# An antibody Fv against a Kiloniella DUF1737 protein

The target, a DUF1737 domain-containing protein from Kiloniella, or possibly one domain of it: MLDVNRITNSEKGSEFQMKKYELVLEHSREDLNDKVTSLLNEGWDVCGSLIINRDDEGFPYFYQPMIKRD

The starting heavy and light variable domains: VH: DVKLVESGGGLVKLGGSLKLSCAASGFTFDNKGLSWVRQTPEKRLELVATIGRYGILTYHPDTMKGRFTISRDNAKNTLYLQMSSLKSEDTALYYCARRVYVGGTFTTYWGQGTTLTVSS VL: DVVMTQTPLSLPVSLGDPASISCRSSQSLLDSDGDYWLHWYLQKPGQSPKLLIYKASNRASGVPDKFSGSGSGTDFTLKISRVEAEDQGVYFCSQDTDWPMTFGGGTKLEIK

This is the structural model for those sequences.
Amino acid sequence: MLDVNRITNSEKGSEFQMKKYELVLEHSREDLNDKVTSLLNEGWDVCGSLIINRDDEGFPYFYQPMIKRD
Amino acid sequence: DVKLVESGGGLVKLGGSLKLSCAASGFTFDNKGLSWVRQTPEKRLELVATIGRYGILTYHPDTMKGRFTISRDNAKNTLYLQMSSLKSEDTALYYCARRVYVGGTFTTYWGQGTTLTVSS
Amino acid sequence: DVVMTQTPLSLPVSLGDPASISCRSSQSLLDSDGDYWLHWYLQKPGQSPKLLIYKASNRASGVPDKFSGSGSGTDFTLKISRVEAEDQGVYFCSQDTDWPMTFGGGTKLEIK
């Protein structure tokens, strides 16, 4: 039988497994580098590949998926 | 035929305000990216502001942040640039511009421009 | 922002002679698809800028083949094989590999 501390840890395990996701979007390499670096220093990690896209007007979109594990 | 017509330029005193308009026709205006580009008396070109698709993505260079606001009215097919706290370096010819990139082909459309002169 | 440097600032050319204009960027203009988002515009006297060359080497619609663009990385060139009076004006390079798009300072081409 799990004790109360283990049950509480299981509920905090739900908090512990709460992951934060952020899709960083910037329009320049410098701004992307700055934002991603800031998030890395706050304990975030990259998760998935950088995505570079051009819309039907040629505007550049830089997407970097990021995740934070508590 | 894509057509962009700027208006609302004129002579304004230092610290004053002015709103520029760009009337658009010849394309479906809604959800299109549009920009204001200015040309200084020295003929230098610089981006002033861009409003992205759906009106939810905007850009203003840091040097113009807080003084200039880009907006649009889809019902009127009109792009706006609200300018405030005007400085002498804001004296320029202001162009409305559109970009198209489809099938690997890039095309740009520019209006004739409207002149802002900031006087002391 | 990516800084664009154009040379020369003034280009007097004899009628019928070739002309060459240089544009250099502070950062590579190569994007992830292998394209260079470097463009050339001509602004004739009293007119708005008109696109000549896009993505380094592609002529815009209606542009004569006497105009050609080349280059890679940070160094780009616009060439005009035979200059005519209608080619007079200010030539600008620009980039939008990164936003905001930025422009070179311009090259004024004149028949001498």

The site centres on target residues I52 to F62, two strands joined by a turn carrying the acidic D56 and E57. The stretch from H27 to D31 runs alongside, entering a helix. The heavy chain mainly faces the turn, while the light chain meets R54, R29 and H27.

Numbering is sequential along each chain, rather than by an antibody scheme. Binder residues are marked heavy or light, and unmarked residues belong to the target. All structures and outcomes here are computed, not measured.

## Heavy CDR3 and the target's turn

The first design mutates heavy K to V at position 32, Y to N at 101 and F to V at 106, plus light S to P at 32. Modeling suggests a large loss of affinity, with no reliable placement on the target. Heavy Y101 originally lies against R54, E57 and G58, a surface the small asparagine is unlikely to cover. Light S32's contact with I52 is also at stake.

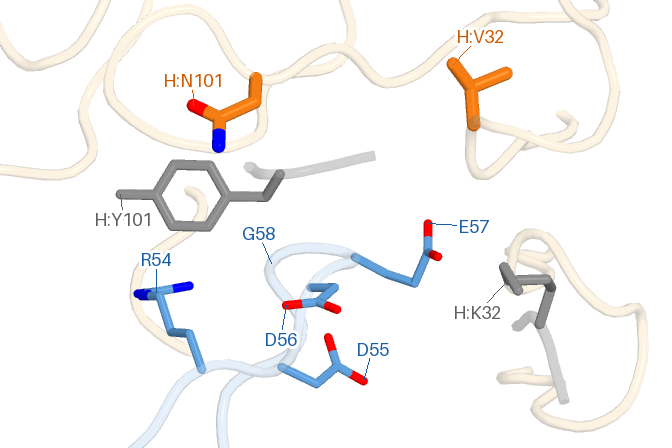
Heavy Y to N at 101 and K to V at 32 beside target R54 to G58, with old side chains gray, new ones orange and target residues blue. Dashes in these pictures mark polar contacts in a single prediction; the discussion ignores those that don't recur across predictions.

Heavy Y to F at position 101 and V to P at 102, with light L to Q at 30 and D to N at 31: predicted binding deteriorates sharply versus the best design so far, still the starting one. No dependable complex emerges. Phenylalanine keeps the ring, but proline may distort the neighbouring backbone, which hydrogen bonds to D56. Asparagine also lacks the charge for light D31's salt bridge to R54.

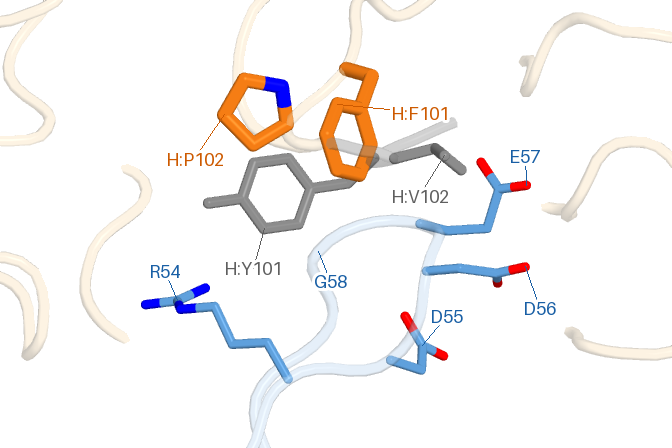
Heavy Y to F at 101 and V to P at 102 near target R54 to G58.

Applied to this binder, heavy L to M at position 57 and Y to M at 101 are predicted to be detrimental. Neither residue at heavy 57 holds a contact. Heavy M101 touches only E57, losing R54, G58 and the backbone bond to D56, which suggests that a flexible chain fits this turn less well than a flat ring.

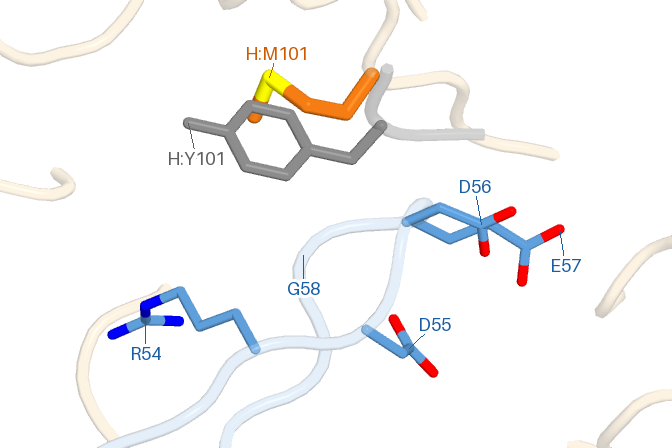
Heavy Y to M at 101 against target R54 to G58.

## Light CDR3 and target R29

With heavy R to L at position 99 and light D to E at 31, T to K at 97 and D to E at 98, the binder is expected to fall far behind the best design so far. Its pose is unresolved. Leucine cannot replace heavy R99's hydrogen bond to the E57 backbone, and lysine brings positive charge near R29 and R54. The longer acids may also misalign existing salt bridges.

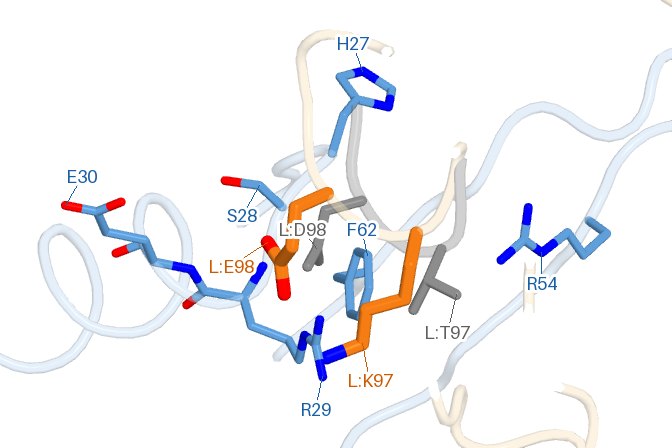
Light D to E at 98 and T to K at 97, overlaid on the earlier pose near target H27 to E30, R54 and F62.

After heavy L to K at position 57 and light D to M at 98, the modelled interface is plausibly much less stable, and no trustworthy pose is found. Light D98 rests against S28 and R29, engaging both the charge and the backbone of R29. Methionine cannot form that salt bridge, though the added lysine may share responsibility.

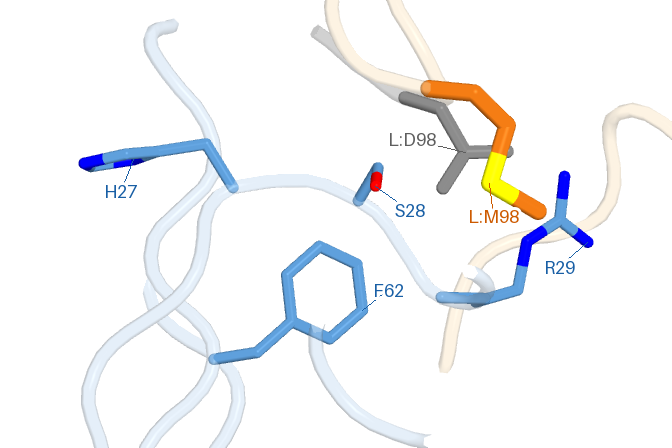
Light D to M at 98, overlaid on the earlier pose beside target H27, S28, R29 and F62.

## Around target D56 and E57

Modeling suggests that, upon heavy R to H at position 99 and F to H at 106, the binder loses affinity. Heavy H99 only grazes E57 and lacks arginine's hydrogen bond, probably for want of reach. Heavy 106 loses its faint E57 contact, and light W37 leaves G58. New bonds from heavy R53 to E57 apparently do not compensate.

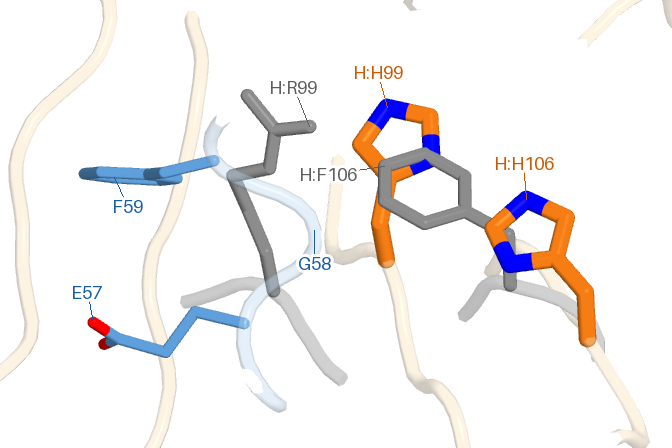
Heavy R to H at 99 and F to H at 106 near target E57, G58 and F59.

Heavy F to Y at position 106 and light S to D at 28: predicted binding weakens. Both positions keep their contacts, a faint touch on E57 and a backbone hydrogen bond to R29, respectively. However, heavy R99 loses its bond to the E57 backbone, so the cost may be indirect.

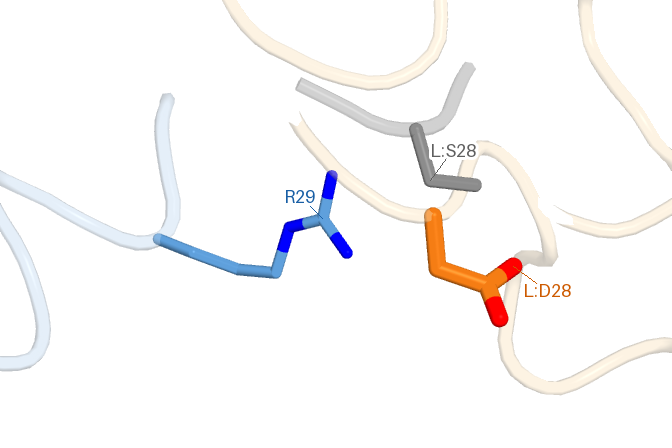
Light S to D at 28 beside target R29.

Together, heavy Y to N at position 101 and light S to Q at 28, D to F at 96 and D to H at 98 are predicted to be strongly detrimental. The binder cannot be placed reliably. It gives up the heavy Y101 ring and two acids facing R54 and R29, all plausible causes.

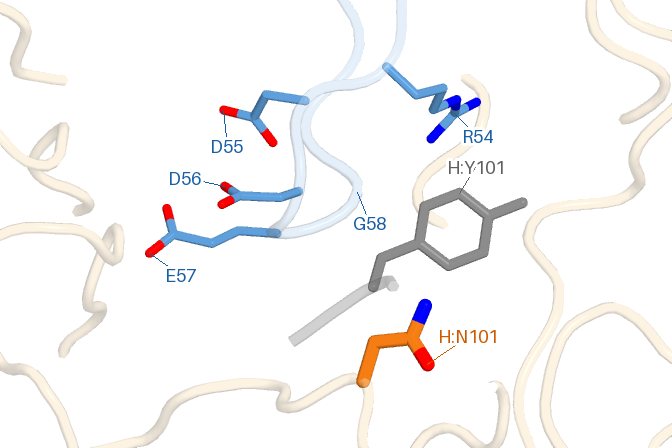
Heavy Y to N at 101, overlaid on the earlier pose against target R54 to G58.

With heavy R to K at position 53 and L to S at 57, the binder is expected to track the best design so far closely. Lysine preserves the salt bridge to D56, suggesting that either positive side chain serves. Serine, like leucine, makes no lasting contact. Neither mutation is carried forward.

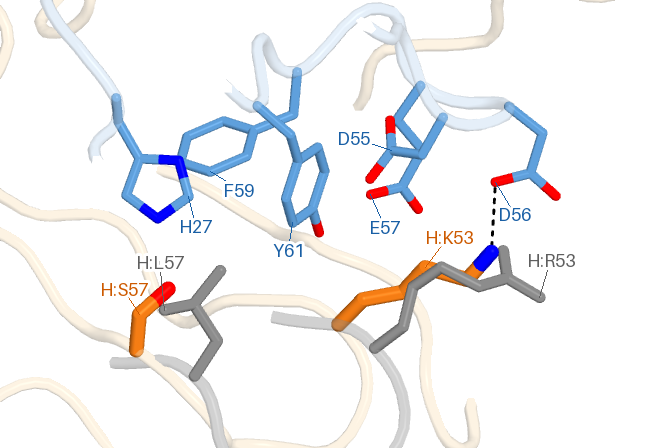
Heavy R to K at 53 and L to S at 57 near target H27, D55 to E57, F59 and Y61.

## The two CDR3 loops and their neighbours

After heavy K to R at position 32 and light T to W at 97, the predicted interface is much less stable, with no settled pose. Originally heavy K32 only brushes E57, while light T97 sits loosely by R29, R54, P60 and F62. These faint contacts do not explain the loss or single out either mutation.

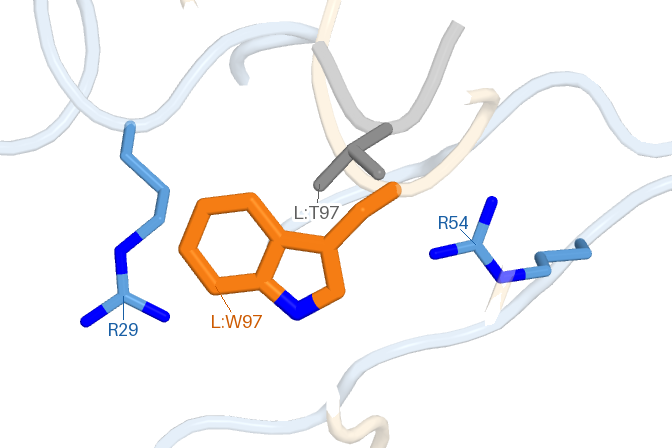
Light T to W at 97 near target R29 and R54.

Modeling suggests that, upon heavy L to V at position 57 and V to D at 100, the binder gains affinity. Heavy V57 still holds no contact. Heavy D100 replaces a faint touch on D56 and E57 with a negative charge near E57, normally unfavorable, so these contacts leave the gain unexplained. Both mutations are carried forward in the new best design so far.

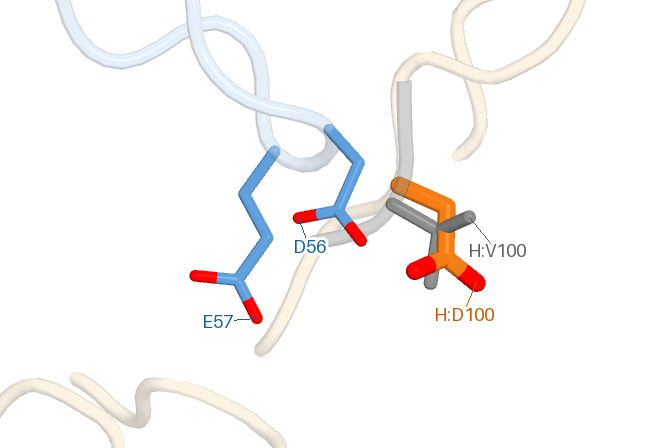
Heavy V to D at 100 beside target D56 and E57.

Heavy R to K at position 99 and Y to H at 101, with light D to Q at 98 and W to F at 99: predicted binding deteriorates greatly, leaving the pose uncertain. Heavy R99 now bonds to the backbones of both E57 and G58, which lysine may not reproduce. Glutamine cannot keep the R29 salt bridge, and both aromatic side chains shrink, so several modest changes may add up.

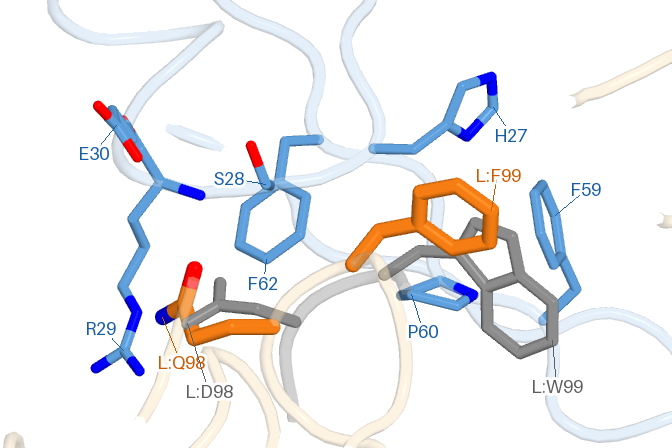
Light W to F at 99 and D to Q at 98, overlaid on the earlier pose near target H27 to E30, F59, P60 and F62.

Applied to the best design so far, heavy R to H at position 53 and R to W at 99 are predicted to harm binding. The D56 salt bridge and heavy R99's hydrogen bonds vanish, and both new rings merely skim E57. Light T97 gains a backbone bond to R54 and heavy D100's unfavorable approach to E57 ends, but the acidic turn appears to need its positive partners more.

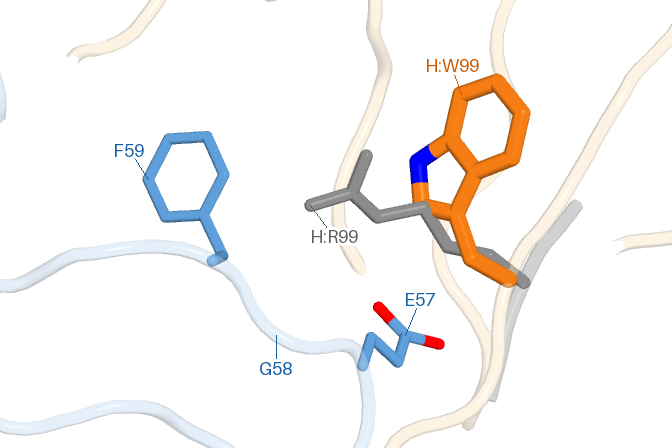
Heavy R to W at 99 near target E57, G58 and F59.

With heavy D to Y at position 100 and Y to N at 101, plus light W to D at 37 and D to Q at 98, the binder is expected to underperform badly. No credible pose results. Heavy Y101 and light W37 both cover R54 and G58, so replacing them with small polar residues probably strips that patch. The acid paired with R29 goes too.

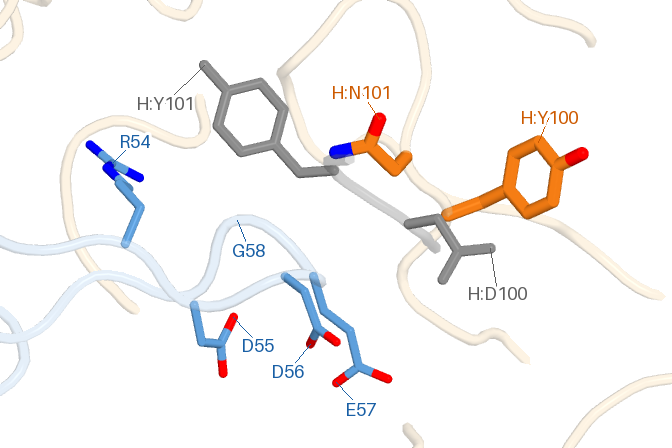
Heavy Y to N at 101 and D to Y at 100, overlaid on the earlier pose against target R54 to G58.

After heavy V to I at position 102 and F to Q at 106, with light S to G at 28 and D to H at 31, the modelled interface is plausibly far less stable and cannot be positioned reliably. The two heavy positions had only marginal contacts. Removing light D31's charge beside R54 is a likely contributor, and glycine may loosen that loop.

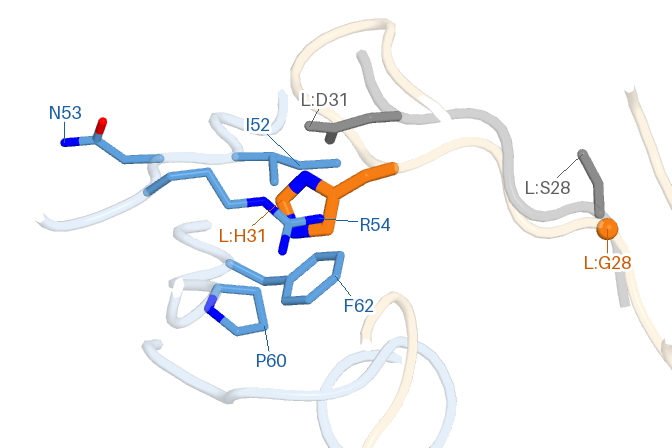
Light D to H at 31 and S to G at 28, overlaid on the earlier pose near target I52 to R54, P60 and F62.

## The surface around target H27, F59 and P60

Modeling suggests that, upon heavy V to W at position 57 and light T to W at 97, W to L at 99 and M to F at 101, the binder gains affinity. Two positions that lacked contacts now engage: heavy W57 lies against H27 and F59 and hydrogen bonds to Y61, while light F101 meets F59 and P60. Light W97 rests on R29 and bonds through the backbone to R54. Light L99 keeps H27 and P60 and adds S28, but gives up F59 and the backbone bond to H27.

Elsewhere, heavy T50 and Y59 pick up F59 and S28, respectively. Hydrogen bonds to G58, R29 and E30 are lost, and heavy D62 nears the like-charged E30. Broader burial of the target's rings plausibly outweighs these costs, though no mutation can be credited alone. Light W97 also appeared in an earlier design predicted to bind far worse, so its company seems to matter. All four mutations are carried forward.

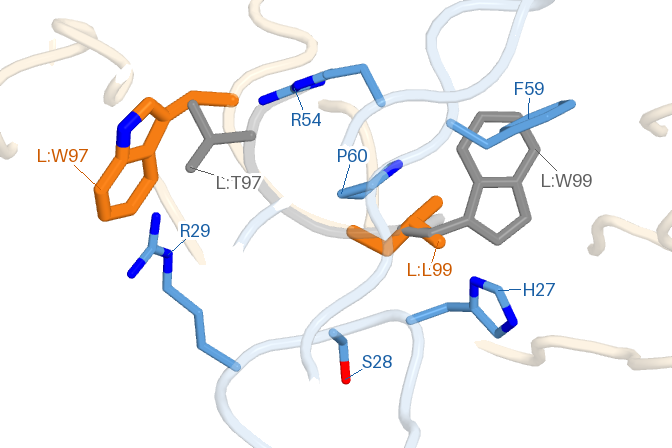
Light W to L at 99 and T to W at 97 near target H27 to R29, R54, F59 and P60.

Heavy S to Y at position 35 and Y to R at 59, with light D to Y at 96 and L to Y at 99: predicted binding drops steeply versus the best design so far. Heavy 35 loses its faint F59 contact, and light Y99 trades H27 and P60 for F59. Heavy R59 leaves S28 to pair with target D31, while heavy K65 loses its own bridge there. Light Y96 keeps the backbone bond to R54, and heavy Y101 gains contact with that arginine. However, heavy T50 leaves F59 and heavy W57 loses its Y61 bond, suggesting that the extra bulk disturbs a close fit.

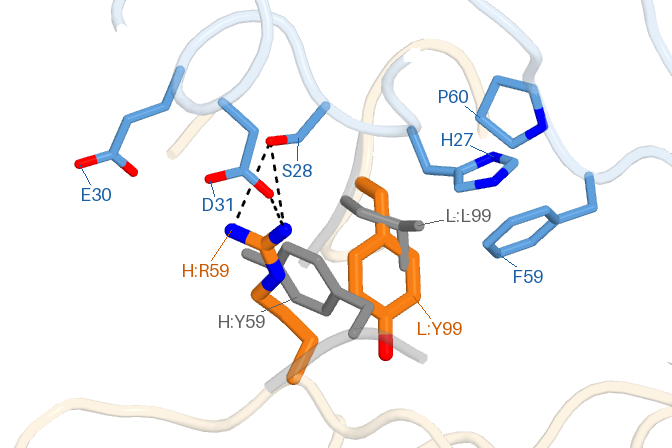
Light L to Y at 99 and heavy Y to R at 59 near target H27, S28, E30, D31, F59 and P60.

## What the target wants

The best design overall: VH: DVKLVESGGGLVKLGGSLKLSCAASGFTFDNKGLSWVRQTPEKRLELVATIGRYGIWTYHPDTMKGRFTISRDNAKNTLYLQMSSLKSEDTALYYCARRDYVGGTFTTYWGQGTTLTVSS VL: DVVMTQTPLSLPVSLGDPASISCRSSQSLLDSDGDYWLHWYLQKPGQSPKLLIYKASNRASGVPDKFSGSGSGTDFTLKISRVEAEDQGVYFCSQDWDLPFTFGGGTKLEIK

It differs from the start by heavy W57 and D100 and light W97, L99 and F101. Its predicted binding is far better, although the modelled interface is only moderately certain.

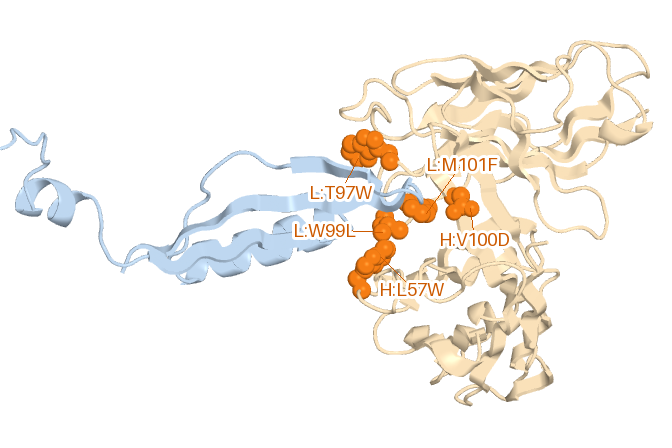
The final complex, with the target pale blue, the binder pale orange and side chains that differ from the start as orange spheres.

At the acidic turn, the predictions favor arginine or lysine at heavy 53, arginine at heavy 99 and tyrosine at heavy 101. Opposite the target's arginines, they favor keeping light D31, D96 and W37 by R54, and light D98 by R29. Around H27, F59, P60 and R29, they favor the combination of large rings at heavy 57 and light 97 and 101 with leucine at light 99.

The predictions argue against replacing the heavy arginines with rings, shrinking the aromatic cover over R54 and G58, neutralizing the light-chain acids, or crowding the filled F59 surface. Every design combines mutations, so these preferences are inferences. Heavy D100 in particular is worth retaining as part of a favorable pair, but offers no general case for placing acids beside E57.